The target is alkyl hydroperoxide reductase C, from bacteria.

Target sequence: MPSGTAAPPFRMLAADAAVMPPGSRFPPEDWMSLDDQRGSPVVLVFYPADFTPVCGEELAIFNEVLPELERHGAKVFGISVDSAWCHRAFAQDRHLRFPLLADFHPKGEVSRRYRSYREQDGLAERSLFVLDRDGKVFWSYVSPIDVNPGVDGVLDALERLDDEQSADSSDAPSRSGDTAHGEPRP

Starting binder sequence: GDAEIDRLARAVRGGGDPEETKQRLIRYLRRHPEIPPRVFELLREFAARQMARGGKKALKRALRVLIAAIQSSRDPEQRAQLEEMLEAVQAAPN

Predicted starting complex, target first:
Amino acid sequence: MPSGTAAPPFRMLAADAAVMPPGSRFPPEDWMSLDDQRGSPVVLVFYPADFTPVCGEELAIFNEVLPELERHGAKVFGISVDSAWCHRAFAQDRHLRFPLLADFHPKGEVSRRYRSYREQDGLAERSLFVLDRDGKVFWSYVSPIDVNPGVDGVLDALERLDDEQSADSSDAPSRSGDTAHGEPRP
Amino acid sequence: GDAEIDRLARAVRGGGDPEETKQRLIRYLRRHPEIPPRVFELLREFAARQMARGGKKALKRALRVLIAAIQSSRDPEQRAQLEEMLEAVQAAPN
């Protein structure tokens, strides 16, 4: 999705590693809305499915660098087409410290809005989005489904976002000629 | 080979540009599915030098190299050591 585009709104069930009481009413108390994240940068990590080899490795690296992402004020969410129950089990298995969002019903609806749904197999793409504090796409990347994209592009985007915020506050000249770390990829 | 690792060692231990050294280390890690003991020690040395240097740019260099190493590592003990080093960088004052 092009930089500067308003990120499509969504509301999805969120699951994390916390234990839910047996027989909990599913799903109203654990909803996450993108609009509620205004004022913070948002990192969206779309991935094909829970418990697949590359997905565990990708989410693990985001988990390891979460303190650095949070130093930028960012909120981090993983997204796949699996249910919130599956997400909870996956988050517990991997000890994830950020929530997973269930693009489960209607299946892939949010992923389609982000051009991150694979019609051929019904899974999400392996894609990354950094949204600015106003909910606009600041940076995005689509990785081949079997390639872990790492976190460098996200860190580069968050640093550029911080630099732009600082420049706006000071009325200082913009950083001309500075090519931010990491390049968008088709 | 050994010649490539010798070049990395000179870059890490020399007084050259730490940004260039970071890029050489990351390039090596991305091309090699395993981290030899010599390269593991160079990663530790590089991170320690960046932490001693201090400041946001130095800590970021250490962070990025350690992230690349964790992504390449297939040895659980080695990965645990890299994660401990990453935690130390994340805790350092900036």

All structures and outcomes here are computed predictions, not measurements.

Round 1. Is the substitution L86K predicted to hurt or help binding, compared with the starting design?

Result: It hurts badly. The binder's L86, in helix 5, only grazes target E64 and V65, yet with lysine there the binder cannot be placed reliably. A charge may be poorly tolerated where leucine sits against the nonpolar valine. The starting design remains the parent, the best design so far, on which the next variant is built.

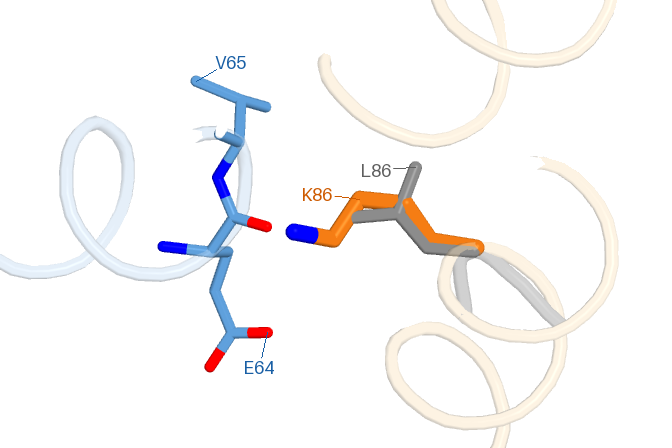
L86K overlaid on the parent's pose near target E64 and V65, with the old side chain gray, the new one orange and target residues blue. In every panel, a dashed line is a polar contact in that particular model; the text counts only contacts that most of the models share.

Round 2. Does R30L favour or disfavour modelled binding?

Result: It strongly disfavours it. In the parent, R30 reaches from helix 2 to form a salt bridge with target D152. Leucine cannot pair with that acid, which may be why the variant has no convincing binding mode.

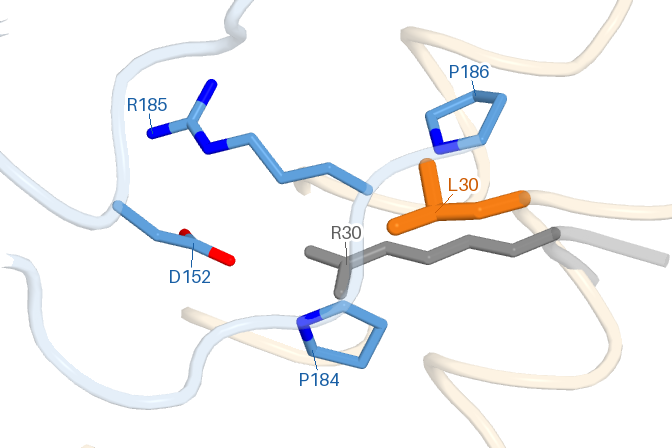
R30L with target D152, P184, R185 and P186.

Round 3. Is the variant with E83T and Q90N expected to bind more strongly or more weakly than the parent?

Result: Neither; it is about on par, and the parent stays. In binder helix 5, E83T removes a negative charge beside target E64, while Q90N gives up packing against target P67 and hydrogen bonds to target E64 and R71. Elsewhere, binder Q71 gains a hydrogen bond to the backbone of target V151, and binder I67 leaves target I61. Gains and losses may cancel.

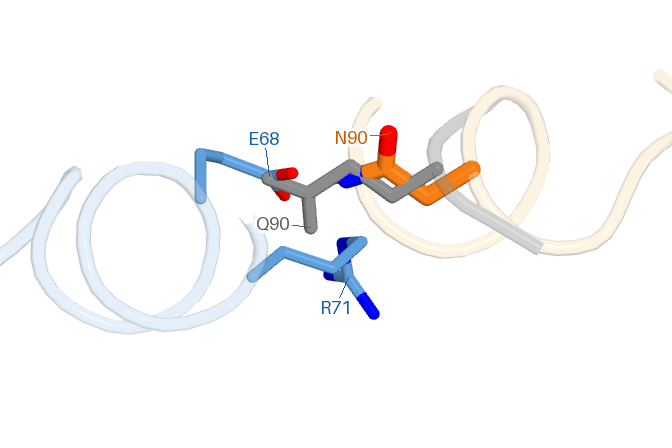
Q90N near target E68 and R71, with the parent overlaid on the new pose.

Round 4. What do K60F and R64K together do to predicted affinity?

Result: They lower it sharply. In binder helix 4, K60 pairs with target E159, while R64 bridges to target D152, D156 and E159. The variant has no dependable placement. Phenylalanine lacks a charge and lysine lacks arginine's broad hydrogen-bonding head, so either could be responsible.

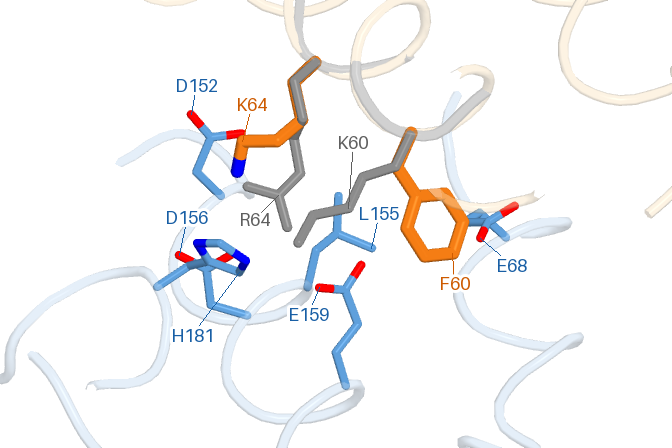
K60F and R64K overlaid on the parent's pose near target D152, L155, D156 and E159.

Round 5. Is L63F predicted to strengthen or weaken binding?

Result: It is predicted to weaken it. Binder L63, in helix 4, rests against target E68, and with phenylalanine the docking becomes uncertain. Both side chains are nonpolar, so the larger, rigid ring may simply fit less well.

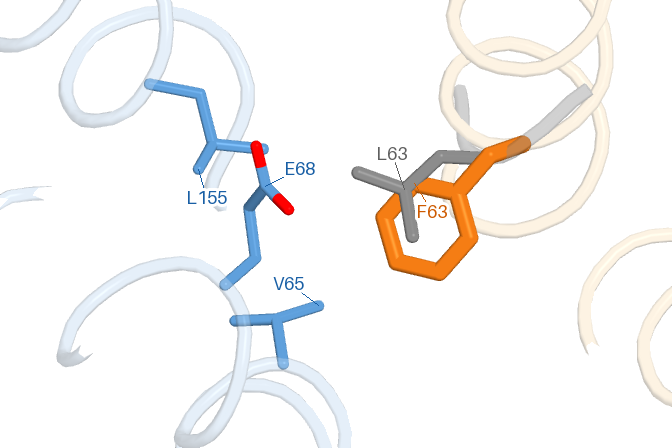
L63F with target V65, E68 and L155.

Round 6. Does Q90D hurt or help computed binding?

Result: It hurts a great deal. Binder Q90 lies against target P67 and hydrogen-bonds to the backbone of target E64. Aspartate yields no trustworthy complex, plausibly because it brings a negative charge close to target E64 and E68.

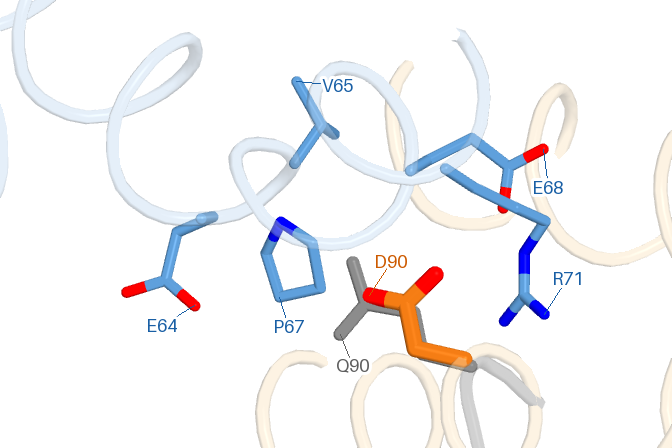
Q90D overlaid on the parent's pose near target E64, P67, E68 and R71.

Round 7. Does Q90N alone favour or disfavour predicted binding?

Result: It does neither, and Q90 stays. Binder N90 loses the hydrogen bond to the backbone of target E64, but still touches target P67 and bonds through its own backbone to target R71. Binder I67 again leaves target I61. Asparagine is about the size of aspartate, which suggests that charge, more than length, is the trouble with Q90D.

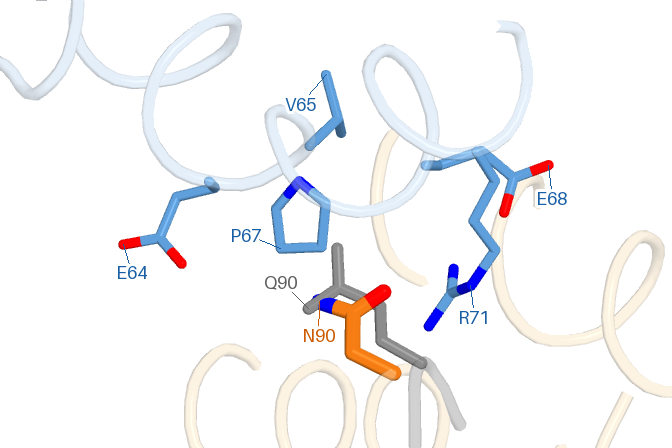
Q90N with target E64, P67, E68 and R71.

Round 8. Is the variant with L86H and N94D modelled as a stronger or weaker binder than the parent?

Result: Much weaker, with no settled position on the target. Binder L86 brushes target E64 and V65, and N94, in the binder's terminal loop, brushes target R71. Such faint contacts do not explain the loss or show which substitution causes it.

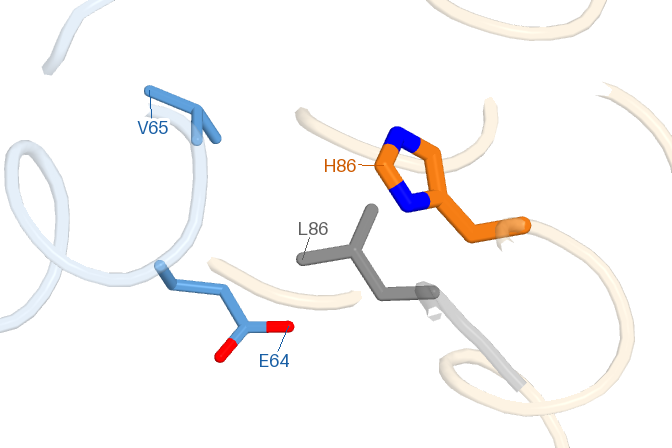
L86H with target E64 and V65.

Round 9. What does I67Y do to the binder's expected affinity?

Result: It lowers it greatly. Binder I67, in helix 4, nestles into a hydrophobic patch formed by target I61, V65 and V151. The variant cannot be docked with confidence, probably because tyrosine is too bulky or too polar at its tip for this spot.

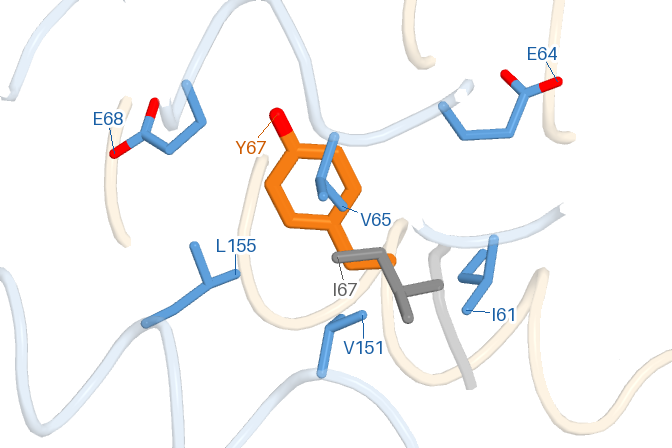
I67Y with target I61, V65, V151 and their neighbours.

Round 10. Is E87R predicted to strengthen or weaken binding?

Result: It is predicted to strengthen it. Binder E87, in helix 5, sits near the equally negative target E64, whereas arginine forms a salt bridge with it. Turning repulsion into attraction is the likely benefit. Binder Q71 also gains a hydrogen bond to the backbone of target V151. This variant becomes the parent.

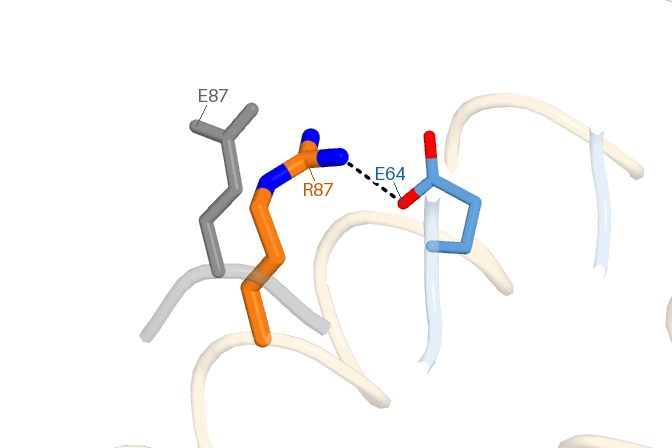
E87R with target E64.

Round 11. Does L59Y hurt or help modelled binding?

Result: It helps greatly. Binder L59, in helix 4, makes no lasting contact, but tyrosine lies against target E68 and hydrogen-bonds to target E68 and R71. Its reach and hydroxyl group seem well suited to this polar surface. Binder Q90 adds a hydrogen bond to the backbone of target E68. Meanwhile, target D152 loses its bridge to binder R30 and engages binder R64 and Q71. L59Y joins E87R in the parent.

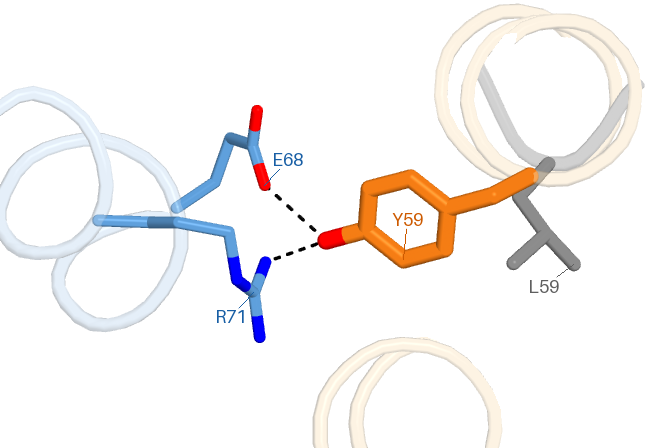
L59Y with target E68 and R71.

Round 12. Do R64Q and R87L together favour or disfavour predicted binding?

Result: They strongly disfavour it, and no reliable complex emerges. Binder R64 pairs with target D152, D156 and E159, and binder R87 with target E64. Neutral replacements can make none of these salt bridges, though the cost of each cannot be separated.

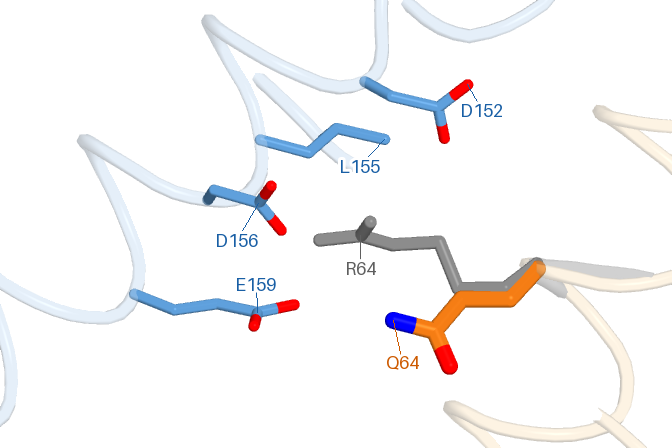
R64Q overlaid on the parent's pose near target D152, L155, D156 and E159.

Round 13. Is the variant with R64F and L86T expected to be a stronger or weaker binder than the parent?

Result: Far weaker, and its placement is uncertain. Phenylalanine cannot replace the salt bridges of binder R64, and the smaller, more polar threonine may lose the packing that binder L86 now makes against target E64. Either or both could matter.

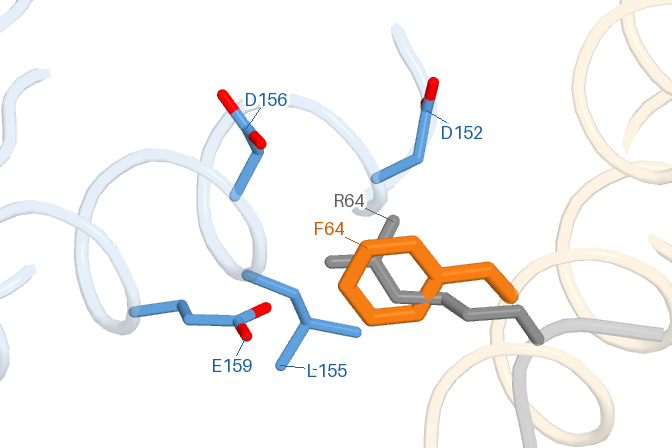
R64F with target D152, L155, D156 and E159.

Round 14. What do R64K and Q90Y do to computed affinity?

Result: They lower it steeply. Binder K64 bridges only to target D156, losing arginine's contacts with target D152, L155 and E159. Binder Y90 lies against target P67 and E68 and keeps the hydrogen bond to the backbone of target E64, but loses those to target E68 and R71. Binder Q71 and L86 also lose contacts. Positive charge alone may be insufficient at binder position 64, although this pair does not isolate it.

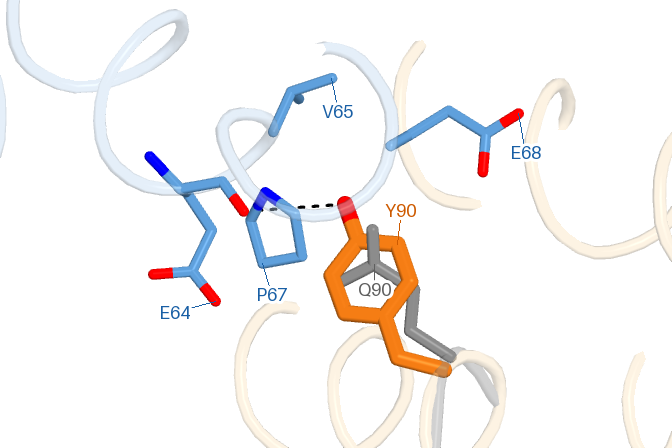
Q90Y near target E64, V65, P67 and E68, with the parent overlaid on the new pose.

Round 15. Are L63K and N94E predicted to strengthen or weaken binding?

Result: They are predicted to weaken it severely, leaving no clear binding mode. Binder L63 leans on target E68, and binder N94 skims target R71. Each new charge would seem to complement its neighbour, so these contacts do not explain the drop. Losing leucine's nonpolar packing is one possibility.

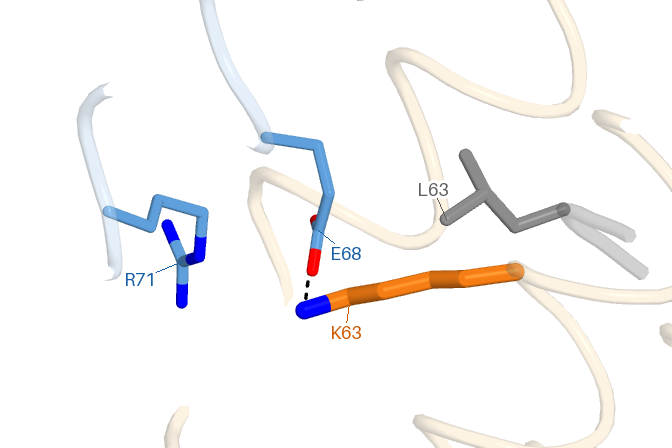
L63K with target E68 and R71.

Round 16. Is Y59Q expected to hurt or help binding?

Result: It hurts markedly. Glutamine only just reaches target R71, losing tyrosine's hydrogen bonds and its packing against target E68. Binder I67 slips off target V151, and binder Q90 loses its bond to the backbone of target E68, although binder R30 regains target D152. A polar tip alone apparently cannot stand in for tyrosine.

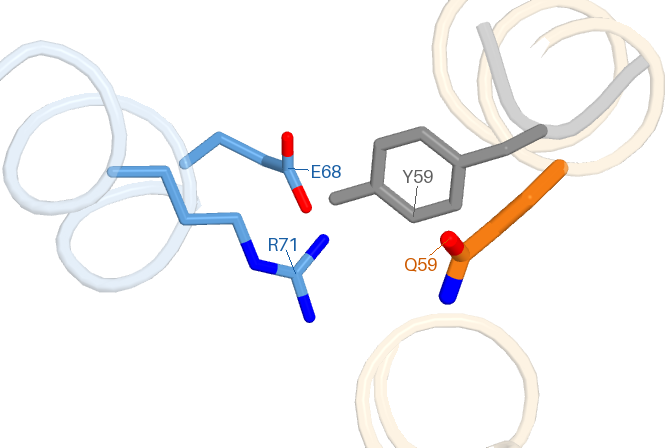
Y59Q with target E68 and R71.

Round 17. Do R30A and E83A together favour or disfavour modelled binding?

Result: They favour it. Binder A83 still packs against target E64 but no longer presents a like charge, a plausible source of the gain, though neither substitution is tested alone. Binder R30 has no stable target contact in this parent, nor does A30, which may explain why the arginine is dispensable here but not in round 2. Both substitutions are carried forward.

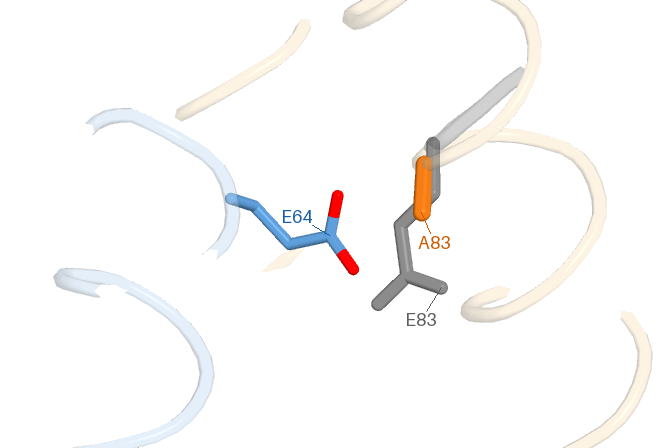
E83A with target E64.

Round 18. Is the variant with I70H and L86F predicted to be a stronger or weaker binder than the parent?

Result: Neither; it is about level, and the parent stays. Binder H70, in helix 4, keeps target I61 and adds target A60, while binder F86 spreads from target E64 onto target I61 and V65. Binder I67 gains target I61, and binder R79 bridges to target E57. However, binder Q71 loses its contacts with target I61, V151 and D152, which may offset the gains.

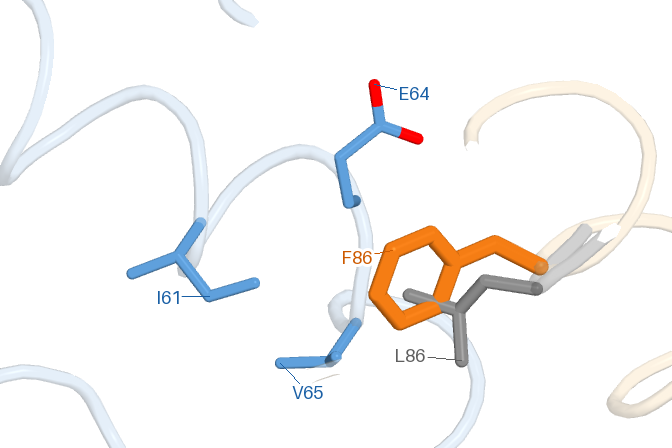
L86F with target I61, E64 and V65.

The best design overall is the round 17 variant, carrying R30A, L59Y, E83A and E87R. It is predicted to bind far better than the start, with a confidently modelled interface.

Final binder sequence: GDAEIDRLARAVRGGGDPEETKQRLIRYLARHPEIPPRVFELLREFAARQMARGGKKAYKRALRVLIAAIQSSRDPEQRAQLAEMLRAVQAAPN

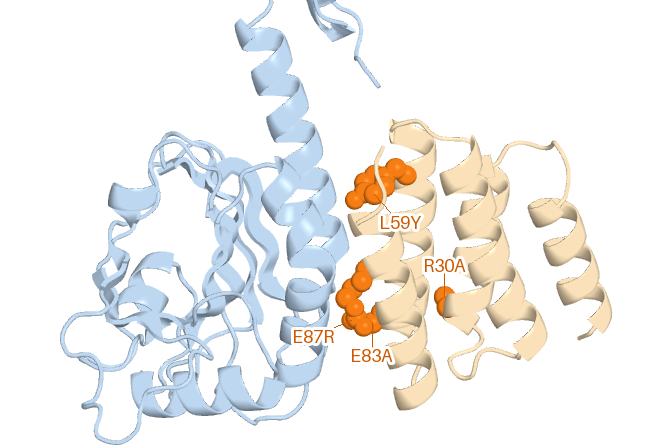
The final complex, with the target pale blue, the binder pale orange and side chains that differ from the start as orange spheres.

Against this target, the predictions favour a binder whose helices 4 and 5 cover a small hydrophobic patch and complement the acids around it. Binder I67 and I70 cover target I61, V65 and V151. Binder R64 and K60 meet the acidic cluster of target D152, D156 and E159, while binder R87 pairs with target E64 beside an uncharged A83 on the binder. Tyrosine at binder position 59 supplies both packing and a hydrogen bond to target E68, and binder Q71 and Q90 bond to the target's backbone, with asparagine tolerated at 90. Leucine suits binder positions 63 and 86, though phenylalanine at 86 is tolerated alongside I70H.

The predictions argue against acidic side chains at binder positions 87 and 90, and probably 83, and against the aromatic rings tried at 63 and 67. Replacing binder R64 or making binder position 86 polar or charged is also best avoided: every such variant is predicted to bind far more weakly, although most carry a second substitution.